The target was a putative eukaryotic translation initiation factor, SUI1. The site lay across its beta strands, flanked by loops and by a helix bearing lysines.

Target sequence: MFFGFDTEGIKDPFKQIGSVDNGSSASRIVHIRNHQRNGRKSVTTVQGLEESLDLKKMVRALKKEFSCNGTIIAHAEHGSIIQLQGDKRQDVVKFLEREKLVTPDQIRIHGA

Starting binder, a helical miniprotein of 64 residues: QIIRMIRESFRNTFELGGSEEFLEQIFEFWLMMLREEGKLTPRIFREARMLYLYWREKIRRANQ

Predicted structure:
């Protein structure tokens, strides 16, 4: 398999898990995932951040703080997605909470 | 359009200082995602690969 990512069943890695968004009209869930292939560096994705955020500035800050590669993927169905090299799930949680961009209930960490 | 999204992703990767290895990871991730969605056609693959090679060369030249 050329891709080298551990996708567990070759599913759309950005498809949101079906959830009922009832009664929480202002709630936004930020999904943090790690995609890994054995013997290769993993990639962390951060999906669901507000469109008003300056994501390039954020990626530059994340890259500096975590000393890793990072980019932004614009997807028509999933919106803008931050990708970081390595398993940065916990580091991203700390960053988002420290900068007060989300509350803990708004974060969903996948695969941990 | 898919090709525009891929182009922008590769441009973002270069502009944010991504390595050649990381660009390859982004390309592979795009191919995986498009295949999972049933949207990876031979034309899209060829165009995405051309964009990948273009930006790979840009990274190589910037690192000389």
């Amino acid at each position: 398999m050329f891709f080298g990512f551990d996708t567990e069943g070759i599913k759309d890695p950005f498809k949101q898990i079906g959830s009922v968004d009832n009664g929480s009209s202002a709630s936004r869930i930020v999904h943090i995932r790690n995609h890994q292939r054995n013997g290769r560096k993993s990639v962390t994705t951060v999906q669901g951040l507000e469109e008003s955020l300056d994501l390039k500035k954020m990626v530059r800050a994340l890259k500096k703080e975590f000393s890793c590669n990072g980019t932004i993927i614009a997807h028509a169905e999933h919106g803008s997605i931050i990708q970081l090299q390595g398993d940065k799930r916990q580091d991203v949680v700390k960053f988002l909470e420290r900068e007060k961009l989300v509350t803990p209930d708004q974060i969903r960490i996948h695969g941990a | 359009q898919i090709i525009r999204m891929i182009r922008e992703s590769f441009r973002n990767t270069f502009e944010l200082g991504g390595s050649e290895e990381f660009l390859e990871q982004i390309f592979e991730f795009w191919l995986m995602m498009l295949r999972e969605e049933g949207k990876l056609t031979p034309r899209i693959f060829r165009e995405a690969r051309m964009l990948y090679l273009y930006w790979r060369e840009k990274i190589r030249r910037a690192n000389q």

All structures and outcomes here were computed, and no affinity was measured. Each step edited the parent sequence, the best design up to that point.

The first step combined S9H, F29Y, M33L and E36K. The binder's Phe29, Met33 and Glu36 had rested against the target's N-terminal segment, including Pro13, Phe14 and Lys11. In silico, the edits lowered affinity. His9 gained a hydrogen bond to target Gln83, but Tyr29 was left with only target Phe3, while Leu33 and Lys36 made little or no contact. The lost packing probably outweighed the new bond.

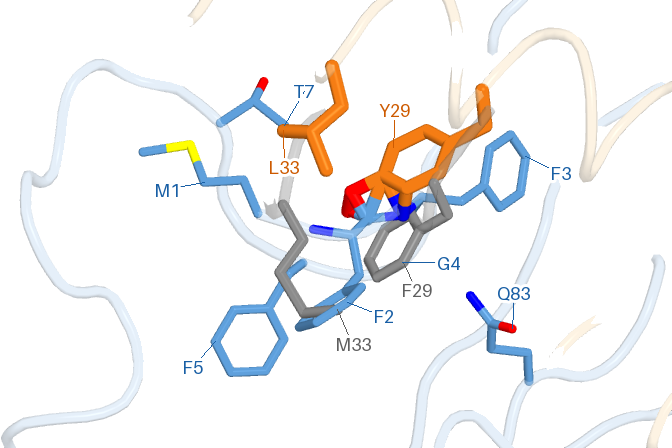
F29Y and M33L, with old side chains in gray, new ones in orange, and target residues including Phe3, Phe5 and Gln83 in blue. The close-ups each come from a single predicted structure, whose polar contacts are dashed; some don't hold up in repeat predictions, and the text doesn't count them.

Next came E15F, E21D and F22A. The binder's glutamates had paired with target Lys56 and Lys41, and its Phe22 had covered target Asn69, Gly70, Thr71, Leu84 and Gln85. The predicted outcome was a steep decline, with no reliable binding pose. Alanine could hardly replace a broad ring, though disturbed salt bridges may also have mattered.

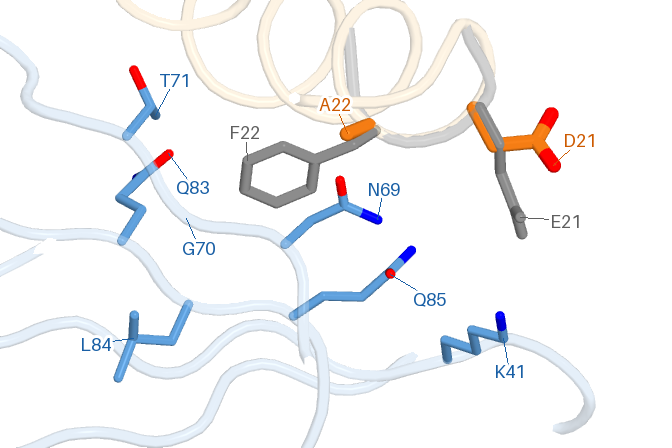
F22A and E21D laid onto the parent's pose, near target Lys41, Asn69, Thr71 and Gln85.

L16Y, E21Q, L31S and E37H followed. Binder Leu16 had nestled between the target's helix (Val59, Arg60) and strand (Thr71, Ile72), and Glu21 had paired with target Lys41. With these edits, modelled affinity fell sharply. Tyr16 still reached its pocket, but the pose shifted and Gln21 lost the lysine. The ring may have been too bulky to seat the binder as before.

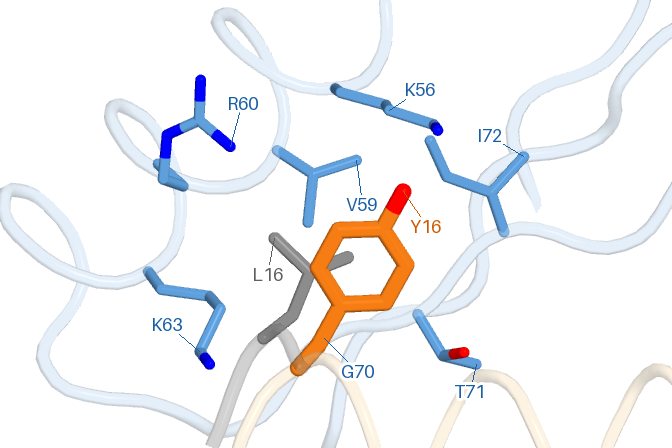
L16Y among target Lys56, Val59, Thr71 and Ile72.

Another step paired L16A, at that pocket, with E28Q, where the binder's glutamate had touched target Phe3 and Arg40. Together they appeared to strongly disfavor binding, and the prediction gave no dependable pose. Alanine probably left the pocket underfilled, while glutamine could not form the salt bridge.

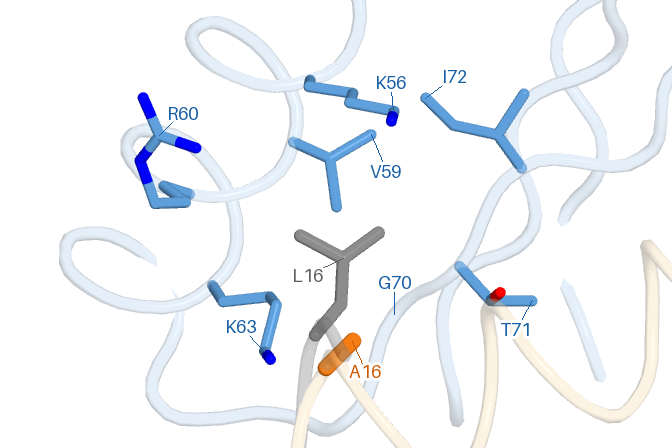
L16A near target Val59, Arg60, Thr71 and Ile72.

L16Q was then tried with I26E, whose isoleucine had lain on target Thr71 and Gln83. Binding was expected to decrease greatly. Gln16 hydrogen-bonded to target Lys63 but gave up leucine's packing, and Glu26 lay against target Ile73. Putting polar groups on these largely nonpolar surfaces was the likely cost.

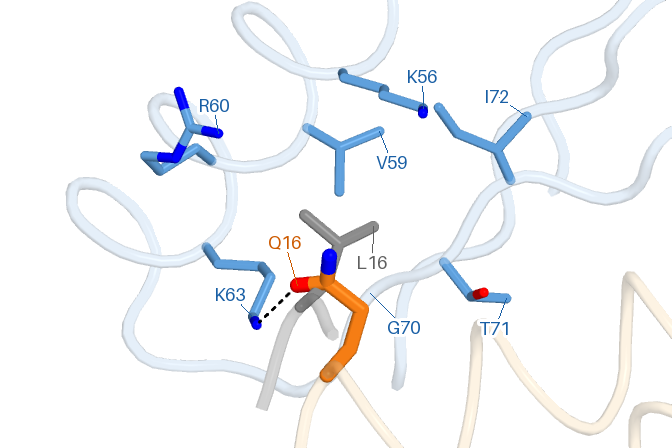
L16Q beside target Val59, Lys63 and Ile72.

The next edits were E8I and F29E. Binder Glu8 had lacked a steady partner, while Phe29 had touched target Phe5, Pro13, Phe14, His35 and Gln83. In silico, the pair raised affinity and became the parent sequence. Ile8 packed against target Ala74, and Glu29 lay on target His35 and formed a salt bridge with target Arg37. Either the added hydrophobic contact or the charge pair could have supplied the gain.

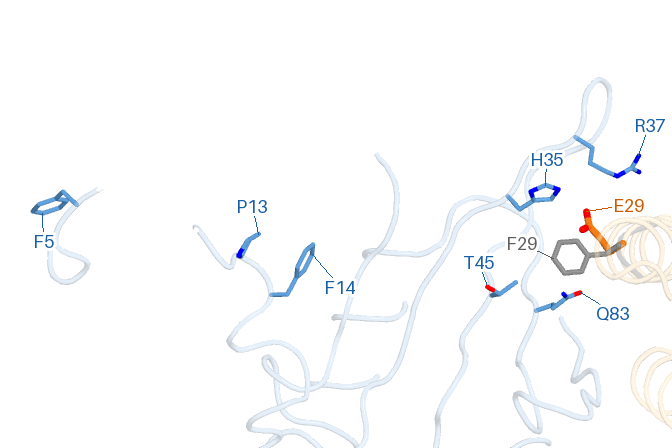
F29E with target Phe14, His35, Arg37 and Gln83.

M5A, Q25E, E28D and M32L came next. In this parent, Met5 covered target Ala74 to Ala76, Gln25 hydrogen-bonded to target Gln85 and the Lys41 backbone, Glu28 paired with target Arg37 and Arg40, and Met32 leaned on that same Arg37. The computed result was a large decline. All the replacements made faint contact at best. Aspartate was probably too short for the arginines, and glutamate lacked glutamine's hydrogen-bond donor.

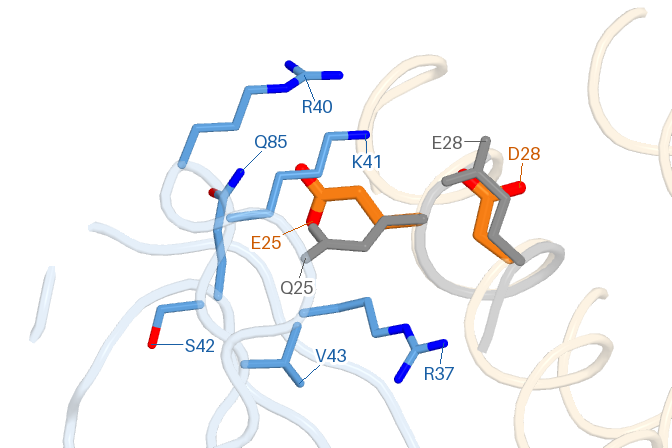
Q25E and E28D near target Arg37, Arg40, Lys41 and Gln85.

S9Y, N12M, E15Y and E28D were made together. Binder Ser9 and Asn12 had hydrogen-bonded to the target backbone at Ala74 and Ile72, and both glutamates had formed salt bridges. Predicted affinity dropped steeply, and no convincing pose emerged. Larger side chains may have crowded the strand while removing its polar partners.

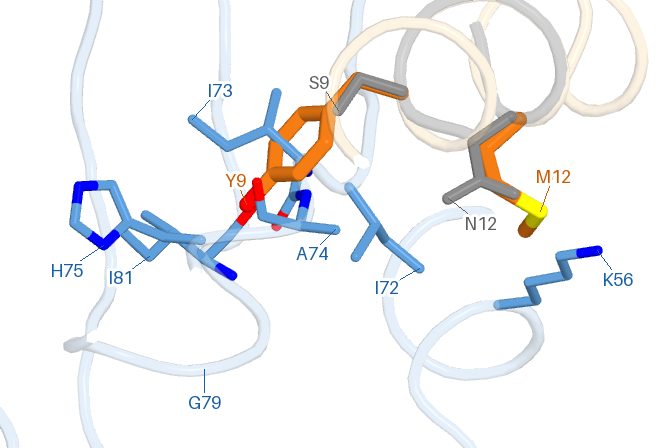
S9Y and N12M laid onto the parent's pose, beside target Ile72, Ile73 and Ala74.

The following step brought L16S, G17S, F22W and E28K. It altered the binder's pocket-filling leucine, the adjacent loop glycine, the ring over target Gly70 and the partner of the target's arginines. As a set, the edits were predicted to weaken binding severely, leaving the pose uncertain. A vacated pocket, an oversized ring and charge repulsion were all plausible causes.

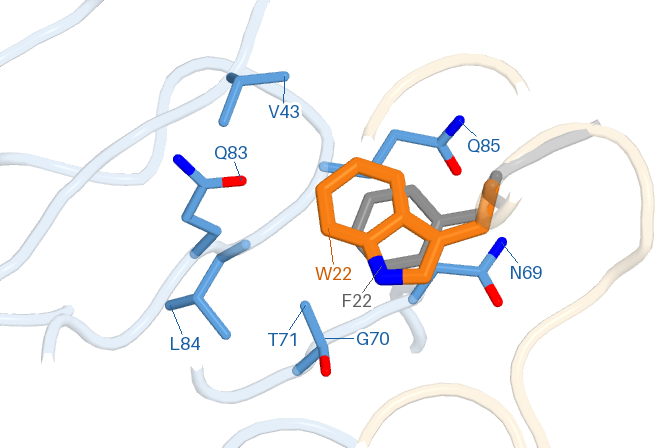
F22W laid onto the parent's pose, over target Asn69, Gly70, Thr71 and Gln85.

Then came E15P, E21A and E24R. Binder Glu15 and Glu24 had paired with target Lys56 and Arg40, while Glu21 only grazed that arginine. Binding was expected to fall far below the parent's, and the model found no trustworthy pose. Proline may have distorted the first helix, and Arg24 would have faced a like charge.

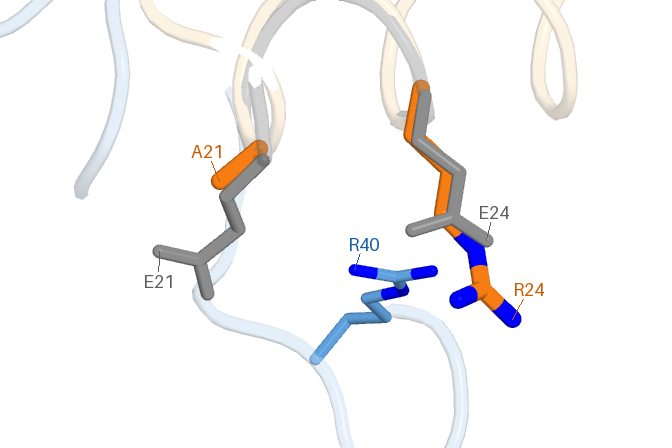
E24R and E21A laid onto the parent's pose, near target Arg40.

I26V, E47R and R49F followed. Of the old binder residues, only Ile26 had steadily touched the target, at Thr71 and Gln83. In silico, affinity rose, and all three edits were carried forward. Val26 only brushed the target, but binder Phe22 now also reached target Gln83 and Leu84. The smaller side chain may have let the ring settle, though indirect effects from Arg47 and Phe49 in the third helix could not be excluded.

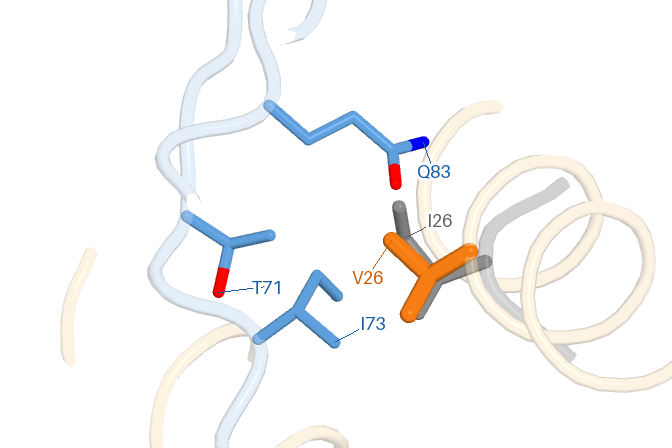
I26V beside target Thr71, Ile73 and Gln83.

The next step made S19Y, E21W, E24D and E29N. Binder Ser19 had made a backbone hydrogen bond to target Asn69, Glu21 had little contact, and Glu24 and Glu29 had paired with target Arg40 and Arg37. The predicted outcome was a decline. Tyr19 reached target Gln85 and Trp21 lay on target Lys41, but both salt bridges vanished, as did binder Gln25's hydrogen bonds. The aromatic contacts apparently did not compensate.

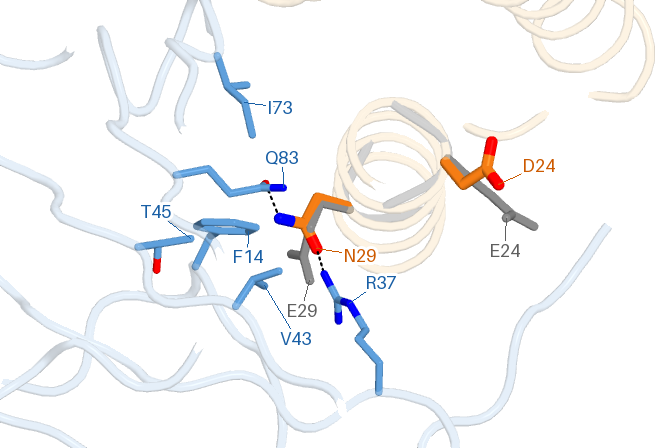
E29N and E24D, with the old binder laid onto the new pose, near target Phe14, Arg37 and Gln83.

N12I, G17Y and F22Q then replaced the binder's backbone-binding asparagine, its lightly touching loop glycine and its ring across the target's strands. Modelled affinity plunged, and the binder could not be placed with confidence. Losing both the hydrogen bond and the aromatic surface was a likely cause, and tyrosine may have strained the loop.

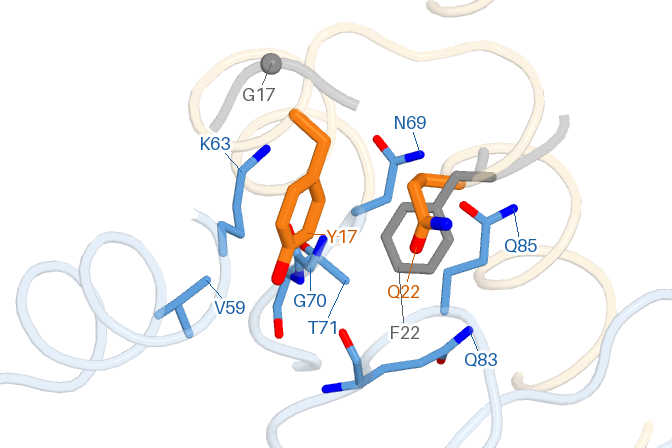
F22Q and G17Y laid onto the parent's pose, near target Lys63, Asn69, Thr71 and Gln85.

M5G, L16M, E29F and W55F came next. Binder Met5 had touched target Ala74, Leu16 had occupied its pocket, Glu29 had engaged target His35 and Arg37, and Trp55 had no steady contact. Together the edits were predicted to favor binding, and this variant became the parent sequence. Met16 reached target Lys56 and Ile72 as well as Val59 and Thr71, perhaps because its flexible chain fitted the pocket well. The restored Phe29 lay on target His35, Thr45 and Ile73, a different seat from its original one. This packing may have offset the salt bridges lost at binder positions 15, 24 and 29.

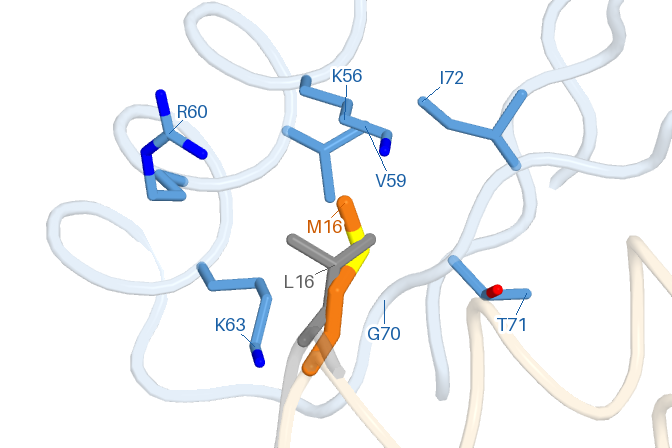
L16M among target Lys56, Val59, Thr71 and Ile72.

N12L, F22L and Q25I altered the binder's hydrogen bond to the target Ile72 backbone, its broad ring and its contact with target Val43. Binding was expected to decrease sharply. Leu12 packed on target Lys56 and Ile72 but could not hydrogen-bond, Leu22 missed target Gln83 and Leu84, and Ile25 moved to target Arg37 and Gln85. Hydrophobicity alone seemed a poor substitute for shape and polar pairing.

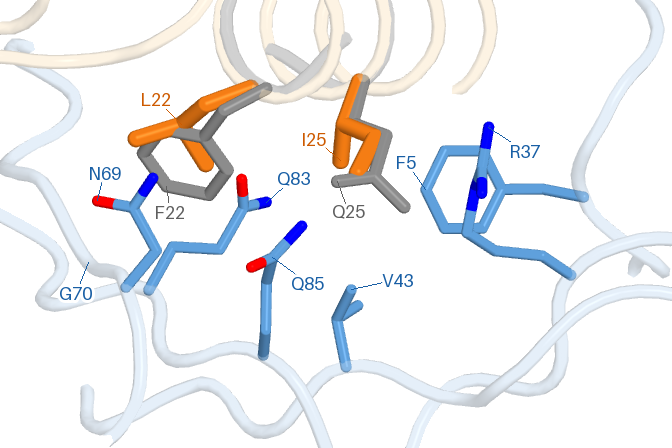
F22L and Q25I, with the old binder laid onto the new pose, near target Arg37, Val43, Gly70 and Gln85.

Another step combined Q1M, T13K, M16L and E37D. Binder Thr13 had hydrogen-bonded to target Thr71, Met16 had filled the pocket, and Glu37 had hydrogen-bonded to target His75 and His78. In silico, affinity fell greatly. The pose shifted, Lys13 kept only its backbone bond, and Asp37 lost the histidines. Because Leu16 had served in earlier parents, the lost hydrogen bonds were the likelier cause.

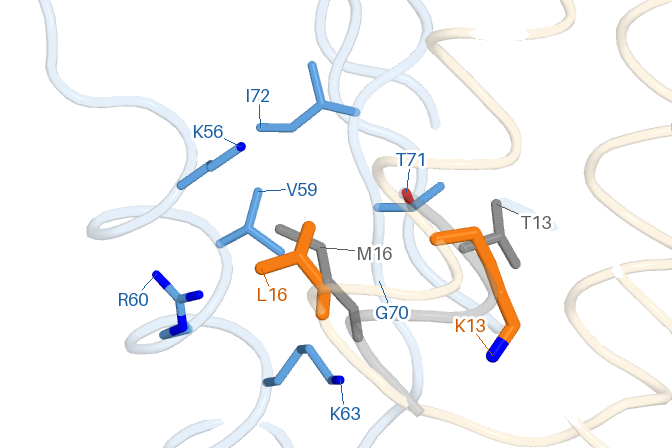
M16L and T13K near target Val59, Arg60, Thr71 and Ile72.

The best design was therefore the one from the M5G, L16M, E29F and W55F step, which also carried E8I, I26V, E47R and R49F. It had a confident modelled interface and was predicted to bind far better than the start.

Final sequence: QIIRGIRISFRNTFEMGGSEEFLEQVFEFWLMMLREEGKLTPRIFRRAFMLYLYFREKIRRANQ

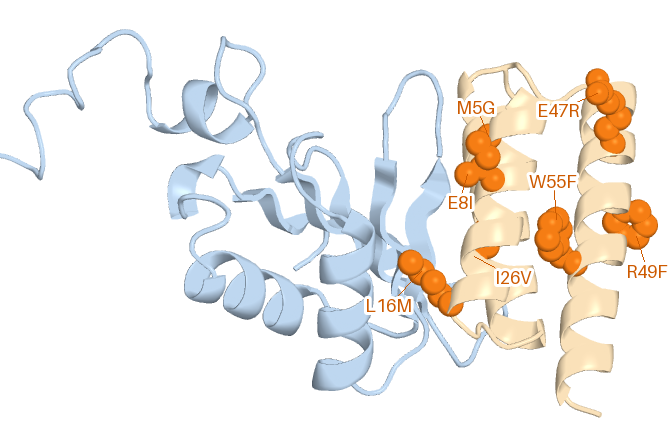
The final complex, with the target in pale blue, the binder in pale orange and side chains that differ from the start as orange spheres.

Although edits always came in groups, the predictions favored a consistent arrangement: methionine or leucine at binder position 16, by target Val59 and Ile72, and phenylalanine at 22, over target Gly70 and Gln85. Between and beside these anchors, they favored compact polar residues, with binder Ser9, Asn12 and Thr13 hydrogen-bonding along the target strand from Thr71 to Ala74.

Around that core, the better-predicted designs used Ile8 against target Ala74, Val26, and either phenylalanine or glutamate at 29 beside target His35. The best also kept Gln25 on target Val43 and Glu37 at the target's histidines. The predictions argued against tiny, polar or aromatic residues at 16, any tested replacement of Phe22, bulky substitutions along the strand, and shortening or reversing the glutamates facing the target's arginines.